The target is the PB1 domain of human neutrophil cytosol factor 2, a subunit of the phagocyte NADPH oxidase.

Target sequence: PYTLKVHYKYTVVMKTQPGLPYSQVRDMVSKKLELRLEHTKLSYRPRDSNELVPLSEDSMKDAWGQVKNYCLTLWCENT

The site spans strands near the domain's N-terminus, part of a helix and the neighbouring loops. Our binder is an antibody Fv.

Starting design: VH: EVQLVQSGAEVKKPGASVKVSCKASGYTSTFYYVHWVRQAPGQGLEWIGGIFLYSGTPKYRRKFQGRVTMTADTSTSTVYMELSSLRSEDTAVYYCTRDVPLGDRYYPAYWGQGTLVTVSS VL: DVQVTQSPSSLSASVGDRVTITCRSSQSLLDDLGYNELSWYLHKPGKAPQLLIYGASSRASGVPDRFSGSGSGTDFTLTISSLQPEDFATYYCLQNYDDLYTFGQGTKVEIK

Here is the predicted structure of the unmutated complex.
């Protein structure tokens, strides 16, 4: 299991499995933060960038490539 | 069961480079780190760096930054470590090791047999 | 960088003795999920290192129960309750709390 760390208004940590699809990752975060799915906007930071990029089905494989020390870090907004 | 087999011993002159390989057999997941650890004669174990196989992204101990390059060929399940600008103090046995999930964390648990690199004039 | 320091650097003991080795970290190794990111290894000349203890206190598969680990945060202990002839080796703690792993300097256990 990996660690999933999510920066929202506060930071939460939870266990996750490597390689999960976007929809499952979003469901986990939405449940943990008690947000509605449609209002759970996730982002990650690509290597060598200071900018956050939206997490999506298309970007999820790249997001798993950003794992450091078995930890995936995401940022969450309630929209 | 995972087995790690390293390339054979090397004798090098100062200033040269050495490239050591580490081939895994058995389980081939890329969601793990492979690390390189060395032991010079009379010294303790020293972590050099590691590479996350999924992304191919390495991380290095600061003292080796600029002299070490770690790469992976996932199609052959082989990881390489190249150390350049060799000095006599680089004489050591070099080990590759792969993390294993234990409990809810990851720890180096599968080790290669070691590769002796000797640097002498 | 997180540093770990072992004590003692070496010791001599007889078969049957209780042996205690300590590892002190410059920072707490307790992570956000409550796990101590500290492990113990045994290393004999000519052989690869062997994992003994993970998560500060859990024995790896096949490790005899005379080996035990304890501690949390910054102070950790490996105990061998009754030293056997095959336990002559150098022992290392390893921290993997930070992105960069660090071994202690090692403790050589010699049979008297």
């Amino acid at each position: 299991p990996y660690t999933l760390k999510v920066h929202y208004k506060y930071t939460v940590v939870m266990k996750t499995q490597p390689g999960l699809p976007y929809s499952q990752v979003r469901d986990m975060v939405s449940k943990k933060l008690e947000l509605r799915l449609e209002h759970t906007k996730l982002s990650y930071r690509p290597r060598d960038s200071n900018e956050l990029v939206p997490l999506s089905e298309d970007s999820m494989k790249d997001a798993w490539g950003q794992v450091k020390n078995y930890c995936l870090t995401l940022w969450c907004e309630n929209t | 069961e995972v087995q790690l087999v390293q390339s054979g011993a090397e004798v090098k002159k100062p200033g040269a480079s050495v490239k050591v390989s580490c081939k895994a057999s058995g389980y081939t997941s890329t969601f793990y780190y492979v690390h390189w650890v060395r032991q010079a004669p009379g010294q303790g174990l020293e972590w050099i760096g590691g590479i996350f196989l999924y992304s191919g992204t390495p991380k290095y101990r600061r003292k080796f930054q600029g002299r070490v390059t770690m790469t992976a060929d996932t199609s052959t399940s082989t990881v390489y470590m190249e150390l350049s600008s060799l000095r006599s103090e680089d004489t050591a046995v070099y080990y590759c090791t792969r993390d294993v999930p234990l409990g809810d964390r990851y720890y180096p648990a599968y080790w290669g047999q070691g590769t002796l690199v000797t640097v002498s004039s | 960088d997180v540093q770990v320091t072992q004590s003692p650097s070496s010791l001599s003991a007889s078969v049957g003795d209780r042996v205690t080795i300590t590892c002190r970290s410059s920072q707490s190794l307790l992570d956000d999920l409550g796990y101590n990111e500290l492990s113990w290894y045994l290393h004999k000349p000519g052989k690869a290192p062997q994992l003994l203890i993970y998560g500060a206190s859990s024995r790896a598969s096949g490790v005899p129960d005379r080996f035990s680990g304890s501690g949390s945060g910054t102070d950790f202990t490996l105990t061998i309750s009754s030293l056997q002839p095959e336990d002559f080796a150098t022992y290392y703690c390893l921290q993997n709390y930070d992105d960069l792993y660090t071994f202690g300097q090692g403790t050589k256990v010699e049979i008297k």

Binder residues are marked HC (heavy chain) or LC (light chain), and unmarked residues belong to the target. Numbering is sequential along each chain. All structures and outcomes here are computed, not measured.

## Trial 1

Problem: What does HC Tyr33Thr + HC Tyr54Ile + HC Thr57Trp do to predicted affinity?

Solution: It reduces it greatly. In the starting design, HC Tyr33 lies against Asn69 and Tyr70, HC Tyr54 covers Trp64 and Gly65, and HC Thr57 hydrogen-bonds to Arg47. Removing both rings while adding bulk nearby may spoil the fit, but no reliable structure emerges to check this.

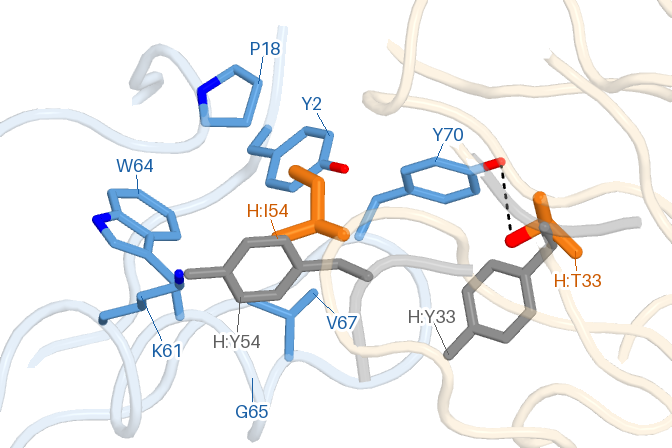
HC Tyr33Thr + HC Tyr54Ile near Trp64 and Tyr70, with old side chains gray, new ones orange and target residues blue. These views use one predicted model apiece and draw its polar contacts as dashes; a bond that most other predictions lack is treated as absent in the text.

## Trial 2

Problem: Is HC Tyr33Phe + HC Val100Ala + HC Arg105Gln predicted to hold the target as well as before?

Solution: Yes, and even better. Without its hydroxyl, HC Phe33 gives up the hydrogen bond to Asn69's backbone but stays against Tyr70, so that bond seems dispensable. HC Ala100 makes no lasting contact, and HC Gln105 only grazes Lys15. The contacts leave the gain unexplained. This variant becomes the parent sequence, on which we now build.

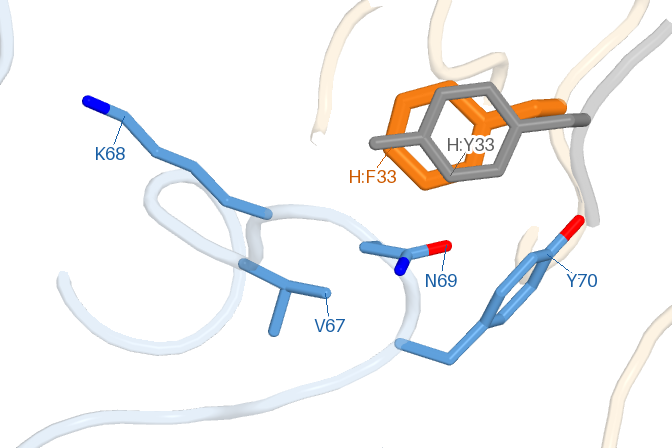
HC Tyr33Phe beside target Asn69 and Tyr70.

## Trial 3

Problem: In predicted binding, is HC Phe33Ile + LC Asp98His + LC Asp99Tyr an improvement or a regression?

Solution: A large regression. The complex cannot be modelled confidently. Isoleucine may be a poor substitute for a flat ring against Tyr70, and the LC changes remove negative charge near Lys68, so the cause remains open.

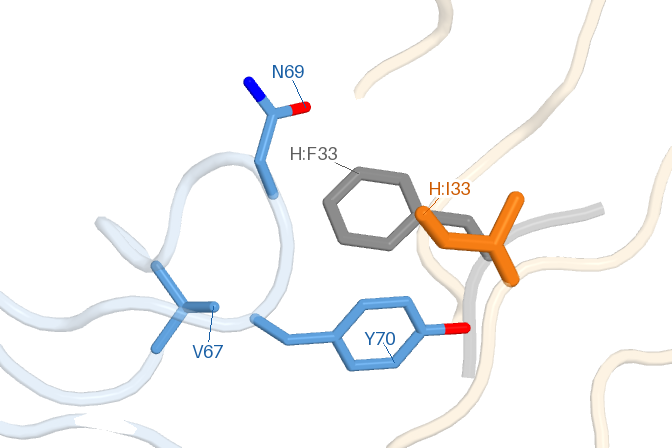
HC Phe33Ile with target Val67, Asn69 and Tyr70.

## Trial 4

Problem: How does HC Phe33Tyr + HC Ser55Asn + HC Tyr106Phe affect computed affinity?

Solution: It lowers it sharply. In the parent sequence, small HC Ser55 sits against Gly65, and HC Tyr106 hydrogen-bonds to Pro1's backbone. Crowding at the helix or either altered hydroxyl could matter, but there is no dependable structure to consult.

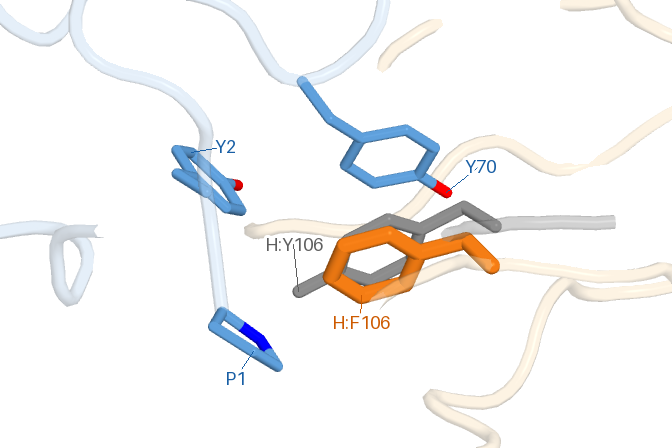
HC Tyr106Phe among target Pro1, Tyr2 and Tyr70.

## Trial 5

Problem: Should we expect HC Phe31Leu + HC Phe52Lys + HC Gln105Phe to hold on as well as the parent sequence?

Solution: No, its predicted hold is far weaker. HC Phe31 normally covers Tyr2, Pro18 and Gly19, while HC Phe52 meets Gly65 and Val67. Lysine's charge plausibly suits that nonpolar patch poorly, though the variant's placement is too uncertain to tell.

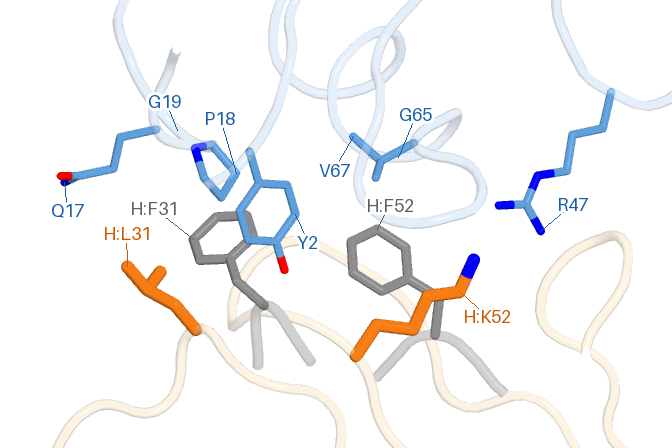
HC Phe31Leu + HC Phe52Lys near target Tyr2, Pro18 and Val67.

## Trial 6

Problem: Is HC Phe33Tyr + HC Thr57Ser + HC Pro58Ala a step forward or back in modelled binding?

Solution: A long step back. HC Tyr33 regains its hydrogen bond to Asn69, but LC Asn96 loses its own, and HC Phe52 leaves Gly65. HC Ser57 still meets Arg47. HC Pro58 has no stable target contact, yet its rigidity may shape the loop. An added hydrogen bond guarantees nothing.

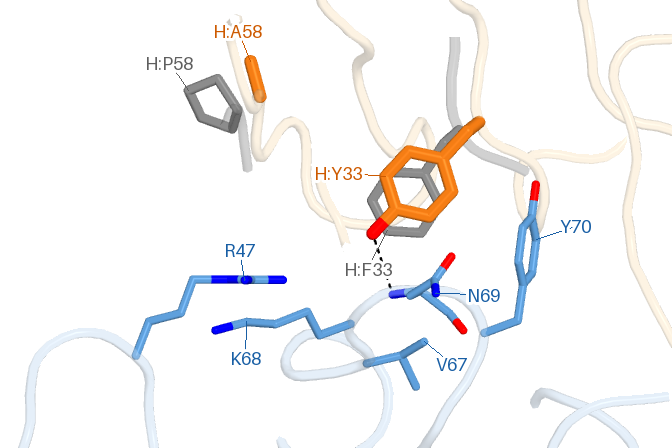
HC Phe33Tyr + HC Pro58Ala with target Arg47, Asn69 and Tyr70.

## Trial 7

Problem: What happens to predicted affinity with HC Phe52Tyr + HC Gln105Gly + LC Tyr101Leu?

Solution: It falls. HC Tyr52 adds a hydrogen bond to Tyr2, but the other changes remove light contacts with Lys15, Asn69 and Tyr70, and LC Asn96 loses its bond to Asn69. A flexible glycine or smaller leucine may leave the binding loops less well supported.

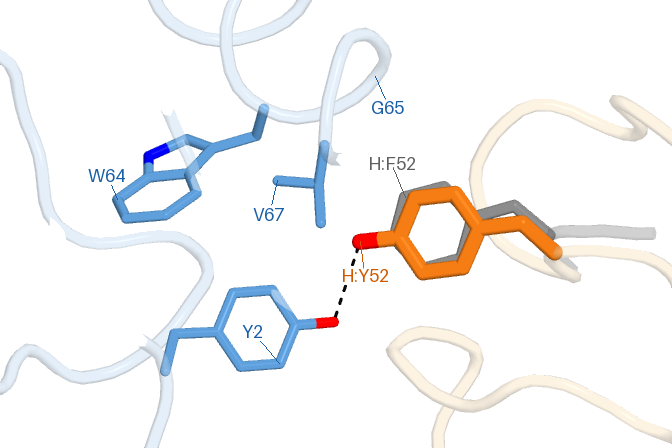
HC Phe52Tyr beside target Tyr2, Gly65 and Val67.

## Trial 8

Problem: Does HC Pro58Gly + HC Asp104Trp + LC Asp98His keep the parent sequence's predicted grip?

Solution: No, it is modelled to hold far less well. HC Trp104 touches Pro1 and Lys15 but cannot complement the lysine's charge as aspartate can. Backbone hydrogen bonds from LC Asn96 and LC Tyr97 to Asn69 vanish, and HC Lys59 approaches the like-charged Lys68. Any of these could contribute.

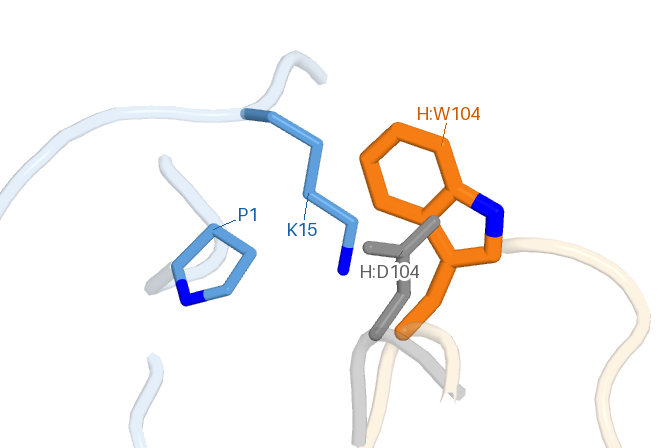
HC Asp104Trp with target Pro1 and Lys15.

## Trial 9

Problem: For computed binding, is HC Phe52Tyr + LC Leu33Phe + LC Leu100Pro an improvement or a regression?

Solution: Neither; it performs about on par. HC Tyr52 hydrogen-bonds to Tyr2, and the larger LC Phe33 extends onto Thr3 and Met14, while LC Pro100 stays off the target. However, LC Asp32 loses its salt bridge to Lys5. Gains and losses may cancel, and the parent sequence stays.

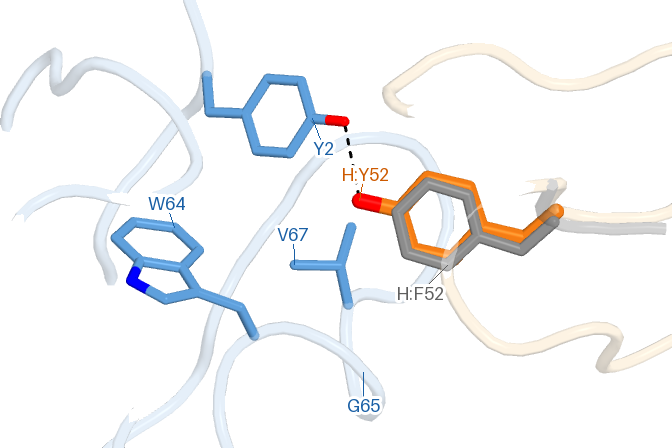
HC Phe52Tyr near target Tyr2, Trp64 and Val67.

## Trial 10

Problem: What does HC Ser29Asp + HC Phe52Tyr + HC Pro101Glu do to modelled affinity?

Solution: It raises it. HC Tyr52 bonds to Tyr2 while retaining Gly65 and Val67, HC Glu101 reaches Pro1 where proline did not, and HC Asp104 forms a salt bridge with Lys15. HC Asp29 makes no lasting contact. Since HC Tyr52 has also appeared without a gain, we cannot credit it alone. All three changes enter the parent sequence.

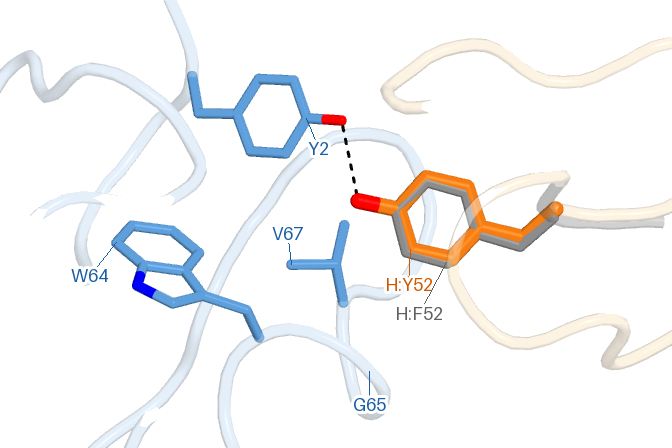
HC Phe52Tyr with target Tyr2, Gly65 and Val67.

## Trial 11

Problem: Is HC Phe33Trp + HC Thr57Gln + HC Asp104Val expected to hold on as well as before?

Solution: No, it is predicted to hold less well. HC Trp33 and HC Gln57 preserve the contacts with Tyr70 and Arg47. HC Val104 still touches Lys15 but cannot form the salt bridge, and HC Tyr52 loses packing against Tyr2 and Gly65. These losses plausibly explain the decline.

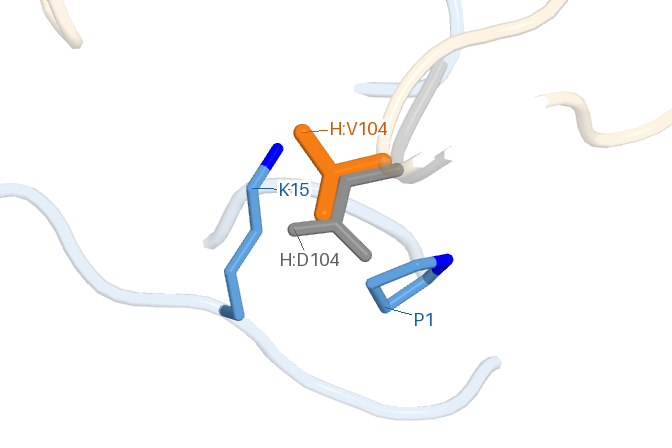
HC Asp104Val beside target Pro1 and Lys15.

## Trial 12

Problem: Is HC Tyr32Asp + HC Phe33Tyr + HC Gln105Gly a gain or a loss for predicted binding?

Solution: A large loss. No trustworthy arrangement of the complex emerges. HC Tyr32 only brushes Tyr2 and Tyr70, but its ring may support the loop. Tyrosine at HC position 33 again accompanies a steep drop, though never as the sole change.

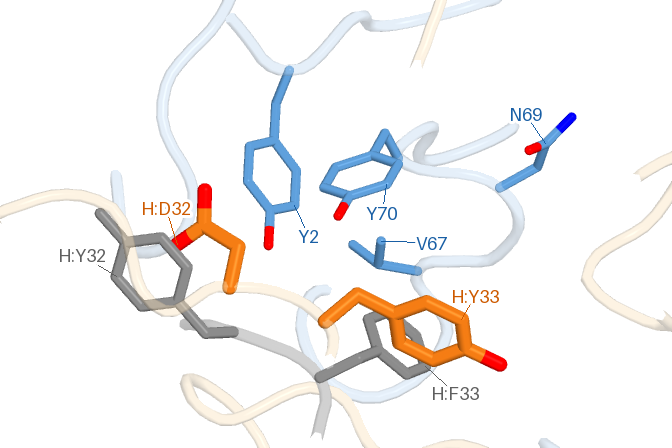
HC Tyr32Asp + HC Phe33Tyr near target Tyr2, Asn69 and Tyr70.

## Trial 13

Problem: How does computed affinity respond to HC Phe31Asn + LC Asp98Ser + LC Asp99Glu?

Solution: It drops steeply. HC Asn31 keeps the backbone hydrogen bond to Tyr2 but no longer covers Gly19, and HC Tyr52 loses its own bond to Tyr2. Both LC positions remain marginal contacts. A small polar side chain may be a poor replacement for the ring against the Pro18 loop.

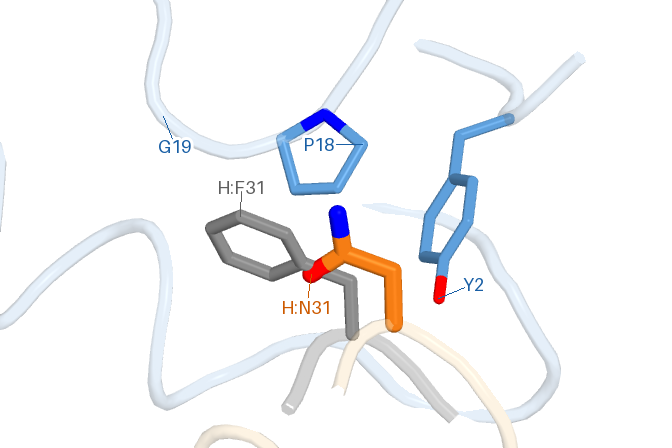
HC Phe31Asn with target Tyr2, Pro18 and Gly19.

## Trial 14

Problem: Is HC Tyr52Leu + HC Asp104Glu + HC Tyr106Phe predicted to hold as firmly as the parent sequence?

Solution: Yes, about as firmly. HC Glu104 preserves the salt bridge to Lys15, and HC Phe106 still nestles among Pro1, Tyr2 and Tyr70. HC Leu52 only skims its patch, perhaps offset by new contacts such as HC Phe33 against Val67. The parent sequence is retained.

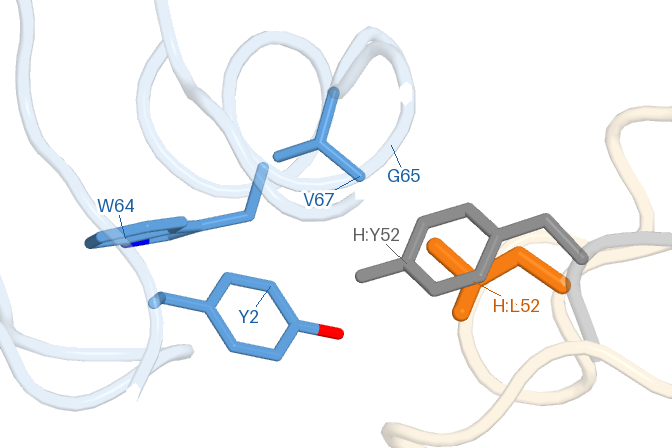
HC Tyr52Leu near target Tyr2, Trp64, Gly65 and Val67.

## Trial 15

Problem: In modelled binding, is HC Thr57Ser + LC Leu30Ile + LC Asp99Glu an improvement or a regression?

Solution: An improvement. HC Ser57 adds a hydrogen bond to Arg47, and the longer LC Glu99 rests against Lys68, which aspartate only grazed; their opposite charges may help. LC Ile30 stays off the target. HC Ser57 and LC Glu99 each appeared earlier in much poorer variants, so accompanying changes seem to matter. All three changes are kept.

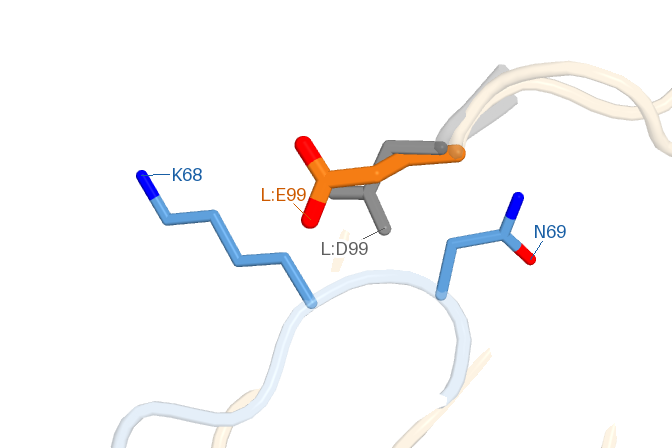
LC Asp99Glu beside target Lys68 and Asn69.

## What the target wants

The trial 15 variant is the best overall, with predicted binding far better than the starting design's. It carries the changes from trials 2, 10 and 15.

Final design: VH: EVQLVQSGAEVKKPGASVKVSCKASGYTDTFYFVHWVRQAPGQGLEWIGGIYLYSGSPKYRRKFQGRVTMTADTSTSTVYMELSSLRSEDTAVYYCTRDAELGDQYYPAYWGQGTLVTVSS VL: DVQVTQSPSSLSASVGDRVTITCRSSQSLIDDLGYNELSWYLHKPGKAPQLLIYGASSRASGVPDRFSGSGSGTDFTLTISSLQPEDFATYYCLQNYDELYTFGQGTKVEIK

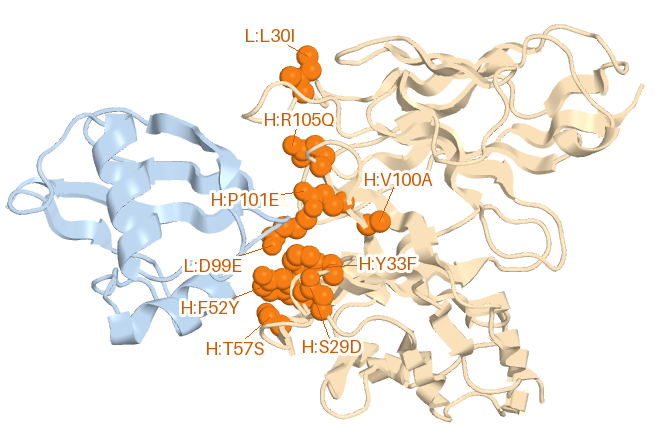
The final complex, with the target pale blue, the binder pale orange and side chains that differ from the start as orange spheres.

The predictions favor an aromatic core: HC Phe31 over Pro18 and Gly19, HC Phe33 against Tyr70, HC Tyr54 on Trp64 and Gly65, and a ring at HC position 106 among Pro1, Tyr2 and Tyr70. HC Tyr52 spans Tyr2 and Val67, although leucine is tolerated there in one combination.

Around this core, they favor acids facing the target's lysines: aspartate or glutamate at HC position 104 for Lys15, LC Asp32 for Lys5, and LC Glu99 for Lys68. Hydrogen bonds complete the fit, from HC Ser57 to Arg47, HC Asp99 to Tyr70, LC Tyr35 to Lys15, and the backbones of LC Asn96 and LC Tyr97 to Asn69.

They disfavor combinations that strip the rings from HC positions 31, 32, 33 or 54, restore HC Tyr33, remove the charge at HC position 104, replace HC Pro58 or put glycine at HC position 105. Because every trial bundles several changes, each preference for a single position remains an inference.